# Editing a nanobody against a bacterial DUF5678 domain-containing protein

Target sequence: MKLEEAKKLYPNEWIAFRIDEDGDNPEGEVLLHDKDRREFGKRLAESHIVDVYVFYSGSIPEGYAIMF

Starting nanobody sequence: QVQLQESGGGLVQAGGSLRLSCTTSGRTDGINPVSWFRQAPGEEREFVGAINLINGYTDYADSVKGRFTISRDNAKNTFYLQMNSLKTEDTAVYYCAALRLVSSDTDLYKLYWGQGTQVTVSS

Predicted starting complex, target first:
């Protein structure tokens, strides 16, 4: 699944994504997704996933965006 | 890469205090936030608290709120977890974690973990 497809599939969610191939719209896999920032952080910590990328698929202020 | 190294763990009596350190090195530009987690024996890893490095806002788990404080040194490469009024339930391996912005075009962050430091609270 492409990164941009993941954003459309899970709108306004926190996403943990493994990138298989570099690029502008990299191919990869959604490992976790959640609407709730606190629950997302909890599930991510519980999963012990070490090689993962994180993003929010919606709009939020950048300086506030990533708090577990 | 980002390297995270925890230190300051040890044995402490209940009611005591301990300060943990998390030192960041490597490519530290774009790190935000820095977080603390802990894992007790037989339990899942749980959130302890986090600091937003742009605005200084902190957030804590209910179980530690009022007892634990996260701060940052002036050099901005070391983060502290001040743990006061320690309880036996606080016994765990403590981990720091960080997110680093790796692509501003996609607002993509990479997650890094430290190796952990043991805290043991005896009665």
């Amino acid at each position: 699944m492409k990164l941009e497809e993941a954003k459309k599939l899970y709108p306004n969610e926190w996403i943990a994504f493994r990138i298989d191939e570099d690029g502008d719209n990299p191919e990869g896999e959604v490992l976790l997704h959640d609407k709730d920032r606190r629950e997302f952080g909890k599930r991510l910590a519980e999963s012990h996933i070490v090689d993962v990328y994180v993003f929010y698929s919606g709009s939020i202020p950048e300086g506030y965006a990533i708090m577990f | 890469q980002v390297q995270l190294q925890e230190s300051g763990g040890g044995l402490v009596q209940a009611g005591g205090s301990l300060r943990l350190s998390c030192t960041t090195s490597g490519r530290t530009d774009g790190i935000n936030p820095v977080s603390w987690f802990r894992q007790a024996p037989g339990e899942e890893r749980e959130f302890v608290g986090a600091i937003n490095l742009i605005n200084g806002y902190t957030d804590y788990a209910d179980s530690v709120k009022g007892r634990f404080t996260i701060s940052r040194d002036n050099a901005k490469n070391t983060f502290y977890l001040q743990m006061n009024s320690l309880k036996t339930e606080d016994t765990a391996v403590y981990y720091c974690a960080a997110l680093r912005l790796v692509s501003s075009d996609t607002d993509l962050y990479k997650l890094y973990w430290g190796q952990g430091t043991q805290v043991t609270v005896s009665s």

The site combined a target strand (V52 to F55), a helical face (R37 to E46) and the tail of the chain shown (A65 to F68). In the starting design, the nanobody's CDR3 paired with the strand through backbone hydrogen bonds, its framework leaned on the helix and target F68, and CDR1 and CDR2 met the tail. Salt bridges joined binder D59 to target R37 and binder K110 to target D51.

All structures and binding effects described here were computed, and none was observed in an experiment. Residues are numbered sequentially along each chain, not by an antibody scheme. Each mutant was made by editing the running best nanobody, initially the starting design, and was compared with it.

## Mutant 1: Y109V

Y109 in CDR3 formed a backbone hydrogen bond with target V54 and rested against target V54 and I66. With valine there, the nanobody was predicted to bind far more weakly. The model could not place this mutant reliably, so its contacts were unknown. Valine may have been too short to cover target I66.

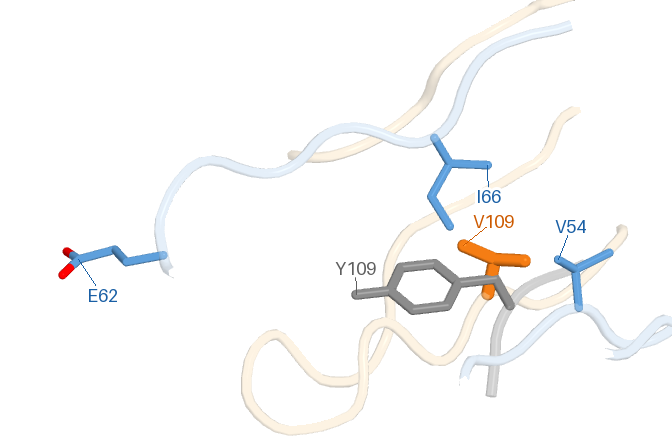
Y109V beside target V54, E62 and I66, with the old side chain gray, the new one orange and target residues blue. Dashes in these pictures mark polar contacts in a single prediction; some don't hold up in repeat predictions, and the text doesn't count them.

## Mutant 2: L108F

L108 in CDR3 lay against the rings of target Y53 and F55. Predicted affinity decreased with phenylalanine, and no dependable pose emerged. A rigid ring perhaps fitted between these aromatic neighbors less well than the smaller leucine.

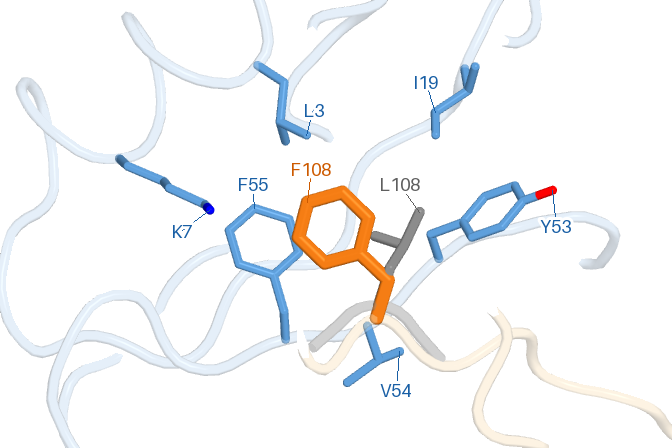
L108F among target L3, I19, Y53 and F55.

## Mutant 3: N52D

N52 in CDR2 only grazed target Y64 and M67. Aspartate left predicted affinity about the same. It still brushed target M67, while binder Y109 lost its packing against target V54. So marginal a position probably gave the new charge little to act on.

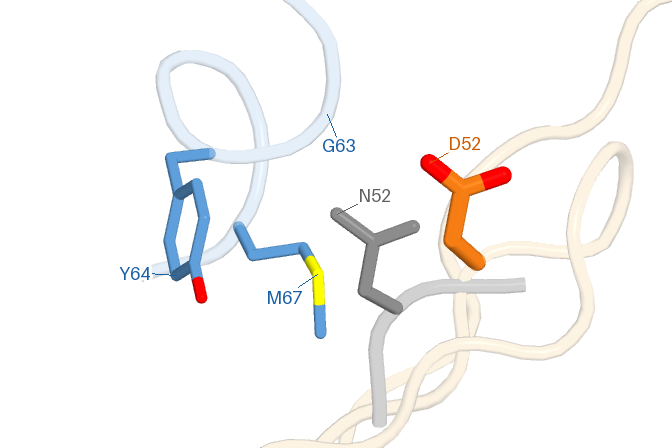
N52D near target G63, Y64 and M67.

## Mutant 4: T106D, L108I and L111Y

In CDR3, T106 skimmed target L3, K7 and F55, and L108 touched target Y53 and F55. L111 sat among target L44, V52 and F68, with a backbone hydrogen bond to that valine. By the model, the mutant was about as likely to bind as the running best.

D106 approached the like-charged target E4, and I108 added target L3. Y111 kept target L44 but exchanged its other contacts for a hydrogen bond to the target F68 backbone, which binder S35 also bonded. The binder's K110 salt bridge disappeared. Gains and losses may have cancelled.

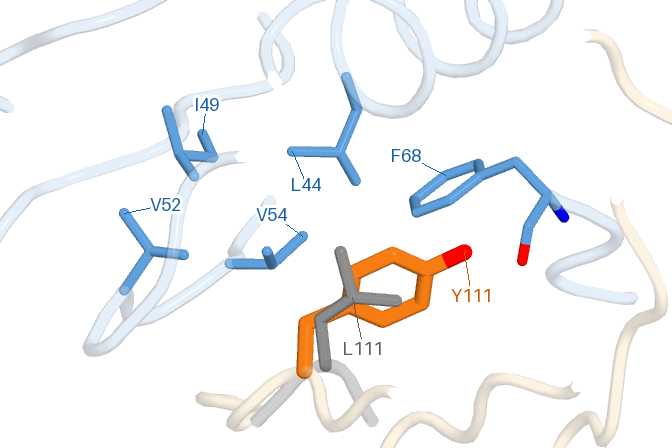
L111Y among target L44, V52 and F68.

## Mutant 5: Y109F

This edit removed the hydroxyl from the ring lying on target V54 and I66. Predicted binding hardly changed. F109 retained the backbone bond to target V54 and the packing on target I66, suggesting that the hydroxyl contributed little.

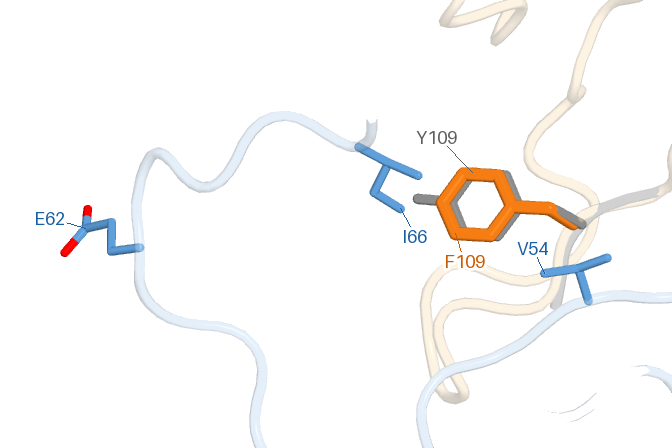
Y109F beside target V54, E62 and I66.

## Mutant 6: P33V, S35T and L111F

In CDR1, P33 rested on target I66 and M67, and S35 just reached target F68. L111 contacted target L44, V52 and F68. Together, the edits were predicted neither to stabilize nor to destabilize the complex.

V33 and T35 made only glancing contact with the tail. F111 kept only target L44, losing the backbone bond, and binder Y109 stopped packing against target V54. The contacts did not explain why these losses were tolerated.

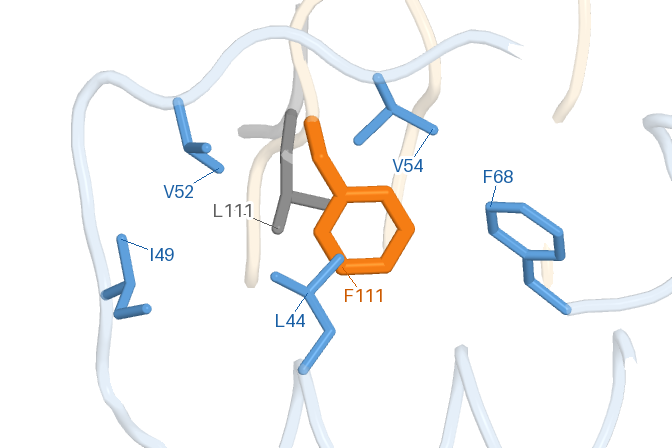
L111F among target L44, V52 and F68.

## Mutant 7: A50K, N52M and Y109R

In CDR2, A50 touched target M67 and N52 grazed target Y64 and M67, while Y109 covered target V54 and I66. Predicted affinity stayed roughly level.

K50 hydrogen-bonded to the target I66 backbone and met target F68. M52 and R109 both lay against target I66, and R109 preserved the strand pairing. Binder K110 and W113 gained packing, while binder L99 lost target V54. Arginine's long carbon chain plausibly stood in for the ring.

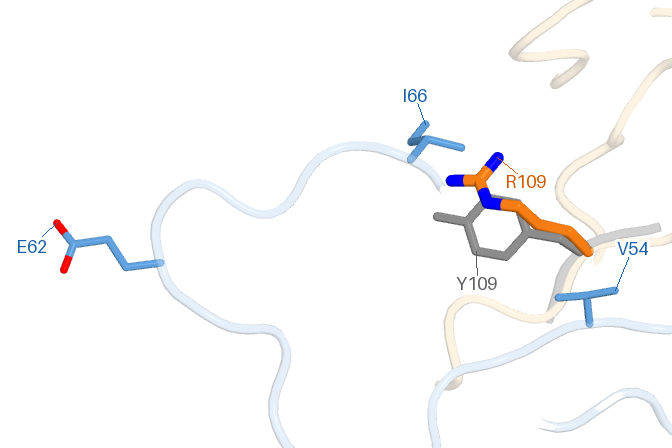
Y109R beside target V54, E62 and I66.

## Mutant 8: Y109H

Histidine replaced the tyrosine over target V54 and I66 with a smaller, more polar ring. The mutant was predicted to bind about as tightly as before. H109 held the backbone bond and still reached target I66, so reach seemed to matter more than the kind of ring.

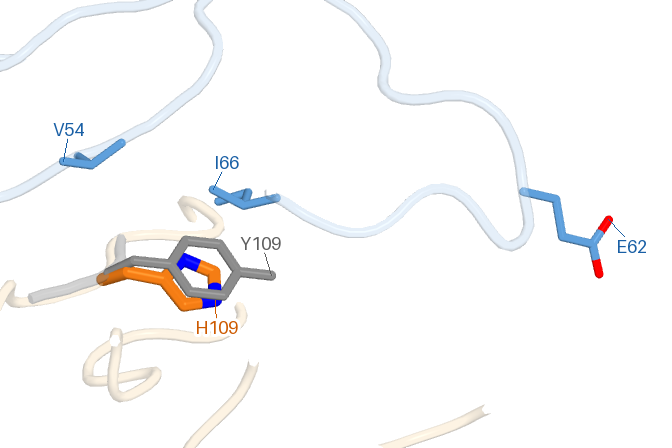
Y109H beside target V54, E62 and I66.

## Mutant 9: Y57V

Y57 in CDR2 made slight contact with target M67. Shortening it to valine had no clear effect on predicted affinity. That slight contact persisted, and binder E44 no longer sat close to the like-charged target E46. The ring apparently did little in this design.

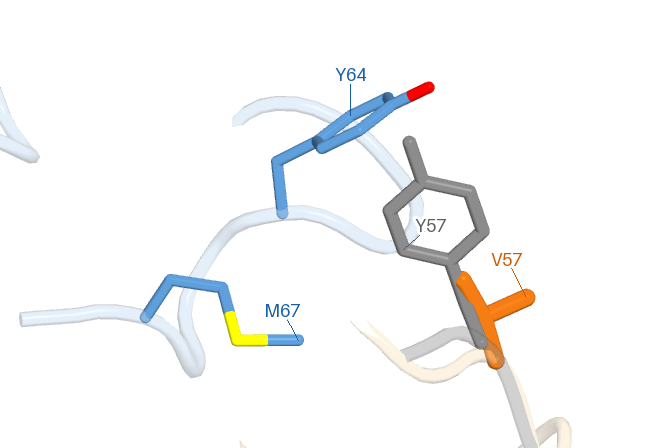
Y57V near target Y64 and M67.

## Mutant 10: P33L, L108I and L111P

P33 lay on target I66 and M67, L108 on target Y53 and F55, and L111 paired with the backbone of target V52. This combination was less likely to bind, by the model, which found no trustworthy arrangement for it. Proline lacks a backbone NH and could have disrupted strand pairing, although its effect was not isolated.

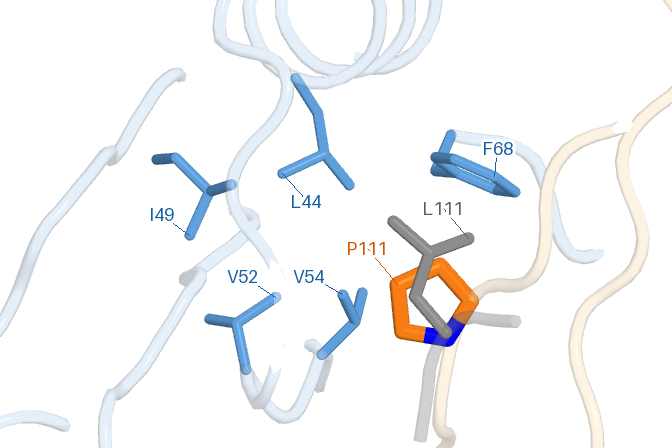
L111P among target L44, V52 and F68.

## Mutant 11: I54Y

The binder's I54, in CDR2, had no consistent contact with the target. Predicted affinity was essentially unchanged with tyrosine. The larger side chain found no steady partner either, presumably remaining in solvent.

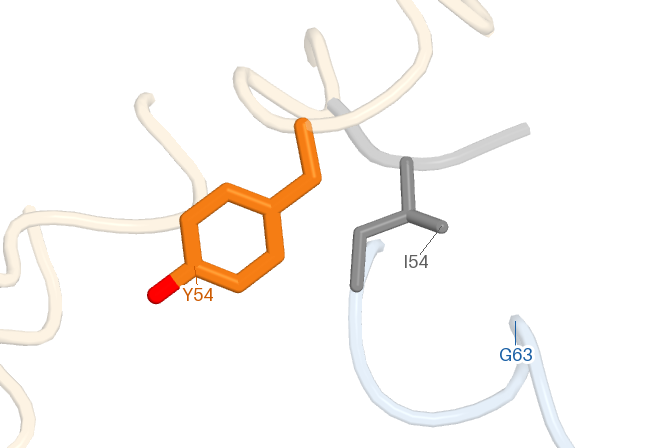
I54Y with target G63.

## Mutant 12: L108F, Y109F and L111I

These CDR3 residues together covered the target strand from V52 to F55, along with target L44, I66 and F68. Editing all three was predicted to destabilize the complex severely, and the pose was too uncertain to read. L108F was a suspect, having been unfavorable alone where Y109F was neutral. The beta-branched I111 may have added strain.

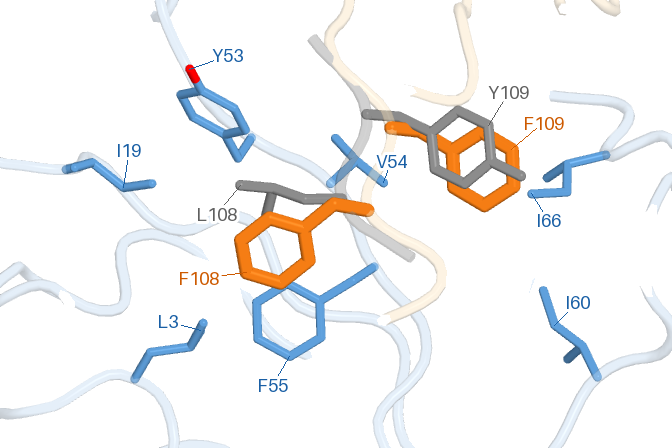
L108F and Y109F with target Y53, V54, F55 and I66.

## Mutant 13: N52L

Leucine replaced the asparagine that skimmed target Y64 and M67. The model rated binding about equally likely. L52 settled against target A65 and M67, but extra nonpolar contact at this edge seemed to be worth little.

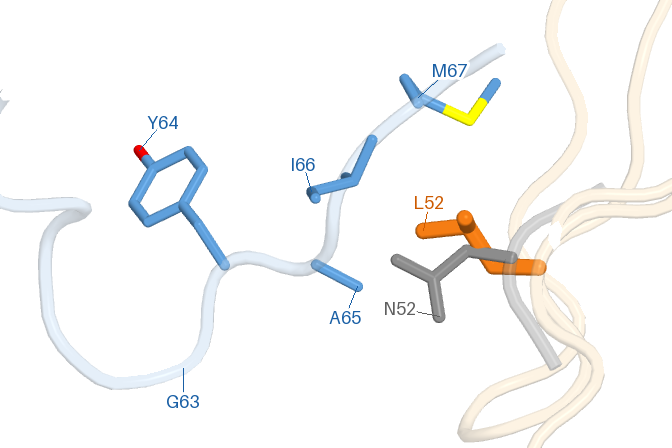
N52L near target Y64, A65 and M67.

## Mutant 14: N52S, L99V and L101R

N52 lightly touched the tail. In CDR3, L99 nestled among target V54, I66 and F68, whereas L101 had no lasting partner. The mutant was predicted to bind more weakly, and its placement was unreliable. Shortening L99 might have left a gap between strand and tail, but the other edits could also have contributed.

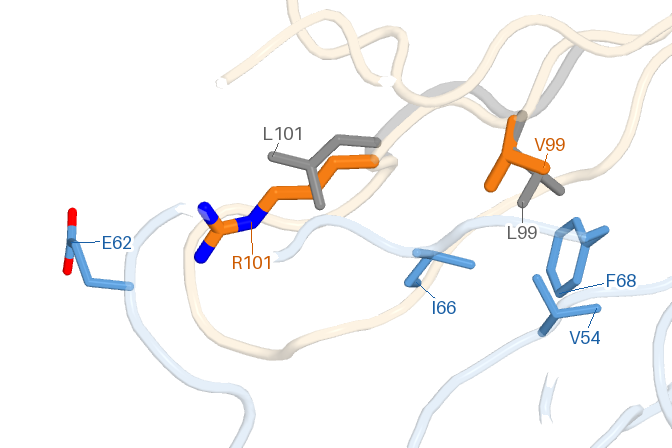
L99V and L101R with target V54, E62, I66 and F68.

## Mutant 15: P33S

P33 in CDR1 presented its ring to target I66 and M67. With serine, predicted affinity increased greatly, and this mutant became the running best.

S33 hydrogen-bonded to the backbone of target I66 while staying against target M67. Binder N52 gained a bond to the target A65 backbone, binder Y57 closed on target M67, and binder F47 reached target R38, although binder Y109 lost its packing on target V54. Unlike proline, serine can donate hydrogen bonds, and it probably helped seat the tail against CDR1 and CDR2. Valine and leucine, tried here only in combinations, lacked its small polar side chain.

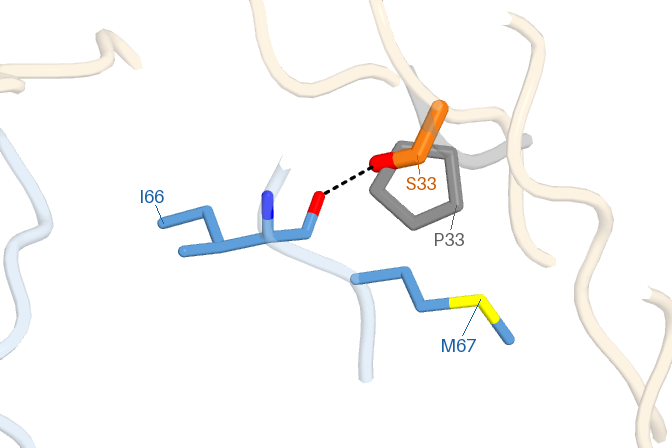
P33S beside target I66 and M67.

## Mutant 16: Y109F

With S33 carried forward, Y109 bonded to the target V54 backbone and leaned on target I66. Removing its hydroxyl left the complex about as stable in the prediction. F109 made the same contacts, again implying that the hydroxyl was dispensable.

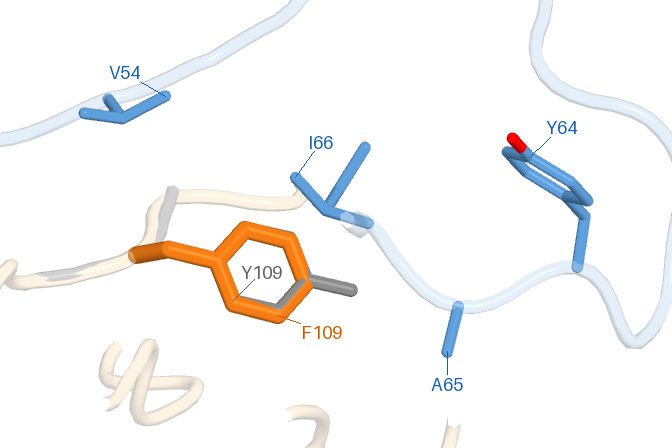
Y109F with target V54, Y64, A65 and I66.

## Mutant 17: I54S, D107G and Y109G

Binder I54 now rested on target A65, D107 in CDR3 brushed target V54 and F55, and Y109 covered target I66. By the model, the triple mutant was much less likely to bind.

S54 bonded to the target G63 backbone, and G107 remained peripheral. G109 kept the strand pairing but lost target I66. Binder N52 also lost its bond to target A65, and binder L99 its contact with target F68. Two glycines may have loosened CDR3 while uncovering nonpolar surface, though no single edit could be blamed.

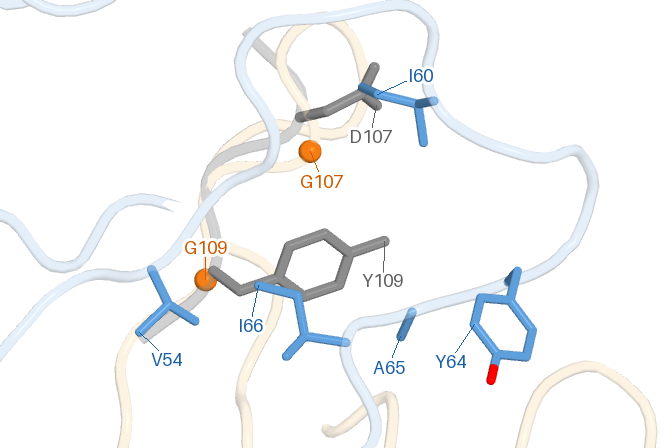
Y109G and D107G with target V54, I60 and I66.

## Mutant 18: L99V, T106W and L108F

L99 touched target V54, I66 and F68, and L108 touched target Y53 and F55. T106 lay on target L3, its backbone bonded to target K7. Predicted affinity decreased sharply.

V99 no longer reached target V54. W106 added target D24 and P26, bonding to the former's backbone, and F108 added target L3 and I19. Elsewhere, binder F37, N52 and Y57 lost their holds on target A45, A65 and M67, respectively. Bulk at one end may have levered the nanobody away from the helix and tail.

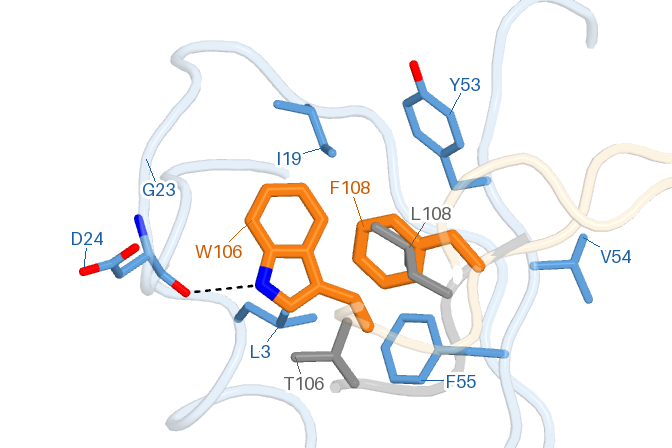
T106W and L108F with target L3, I19, D24, Y53 and F55.

## Mutant 19: N32D, S103N and T106I

N32 in CDR1 touched target A65, S103 in CDR3 had no regular partner, and T106 met target L3 and K7. The mutant was predicted to bind more tightly and became the running best.

D32 stayed on target A65, N103 grazed target G23, and I106 moved onto target P26. Isoleucine against a proline ring was a plausible nonpolar gain, but the three edits were not separated.

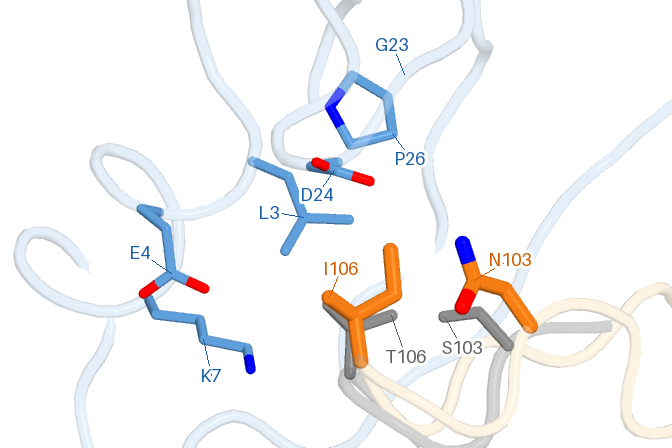
T106I and S103N with target L3, K7, G23 and P26.

## The design with N32D, P33S, S103N and T106I

The overall best design carried these four edits. It was predicted to bind far more tightly than the start, with a confidently modelled interface.

Final sequence: QVQLQESGGGLVQAGGSLRLSCTTSGRTDGIDSVSWFRQAPGEEREFVGAINLINGYTDYADSVKGRFTISRDNAKNTFYLQMNSLKTEDTAVYYCAALRLVNSDIDLYKLYWGQGTQVTVSS

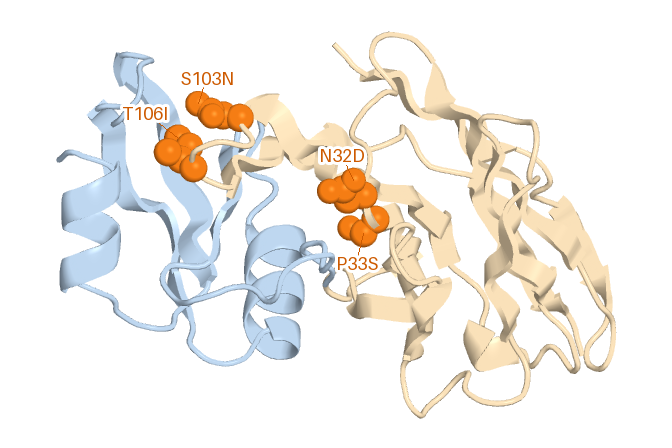
The whole final complex, with the target pale blue, the binder pale orange and side chains that differ from the start as orange spheres.

## What this target wanted from a binder

The predictions favored a CDR3 paired with the target strand through the backbones of binder residues 109 and 111. Leucines at binder 99, 108 and 111 covered the nearby nonpolar surface, although aromatic residues at 111 were tolerated in combinations. Position 109 suited a side chain long enough to reach target I66: tyrosine, phenylalanine, histidine or, alongside other edits, arginine. Binder F37, F47 and W113 against the helix, and the D59 and K110 salt bridges, completed the modelled interface but were never edited.

At the target's tail, the predictions favored a small hydrogen-bonding residue at binder 33, where serine gave the only gain traceable to one edit. Binder 52, 54 and 57 tolerated substitution before that edit but engaged the tail after it. Aspartate at 32, asparagine at 103 and isoleucine at 106 were favored as a set.

The predictions argued most directly against valine at binder 109 and phenylalanine at 108. Glycines at 107 and 109, valine at 99, and proline or isoleucine at 111 appeared only in unfavorable combinations, so the case for avoiding them was less certain.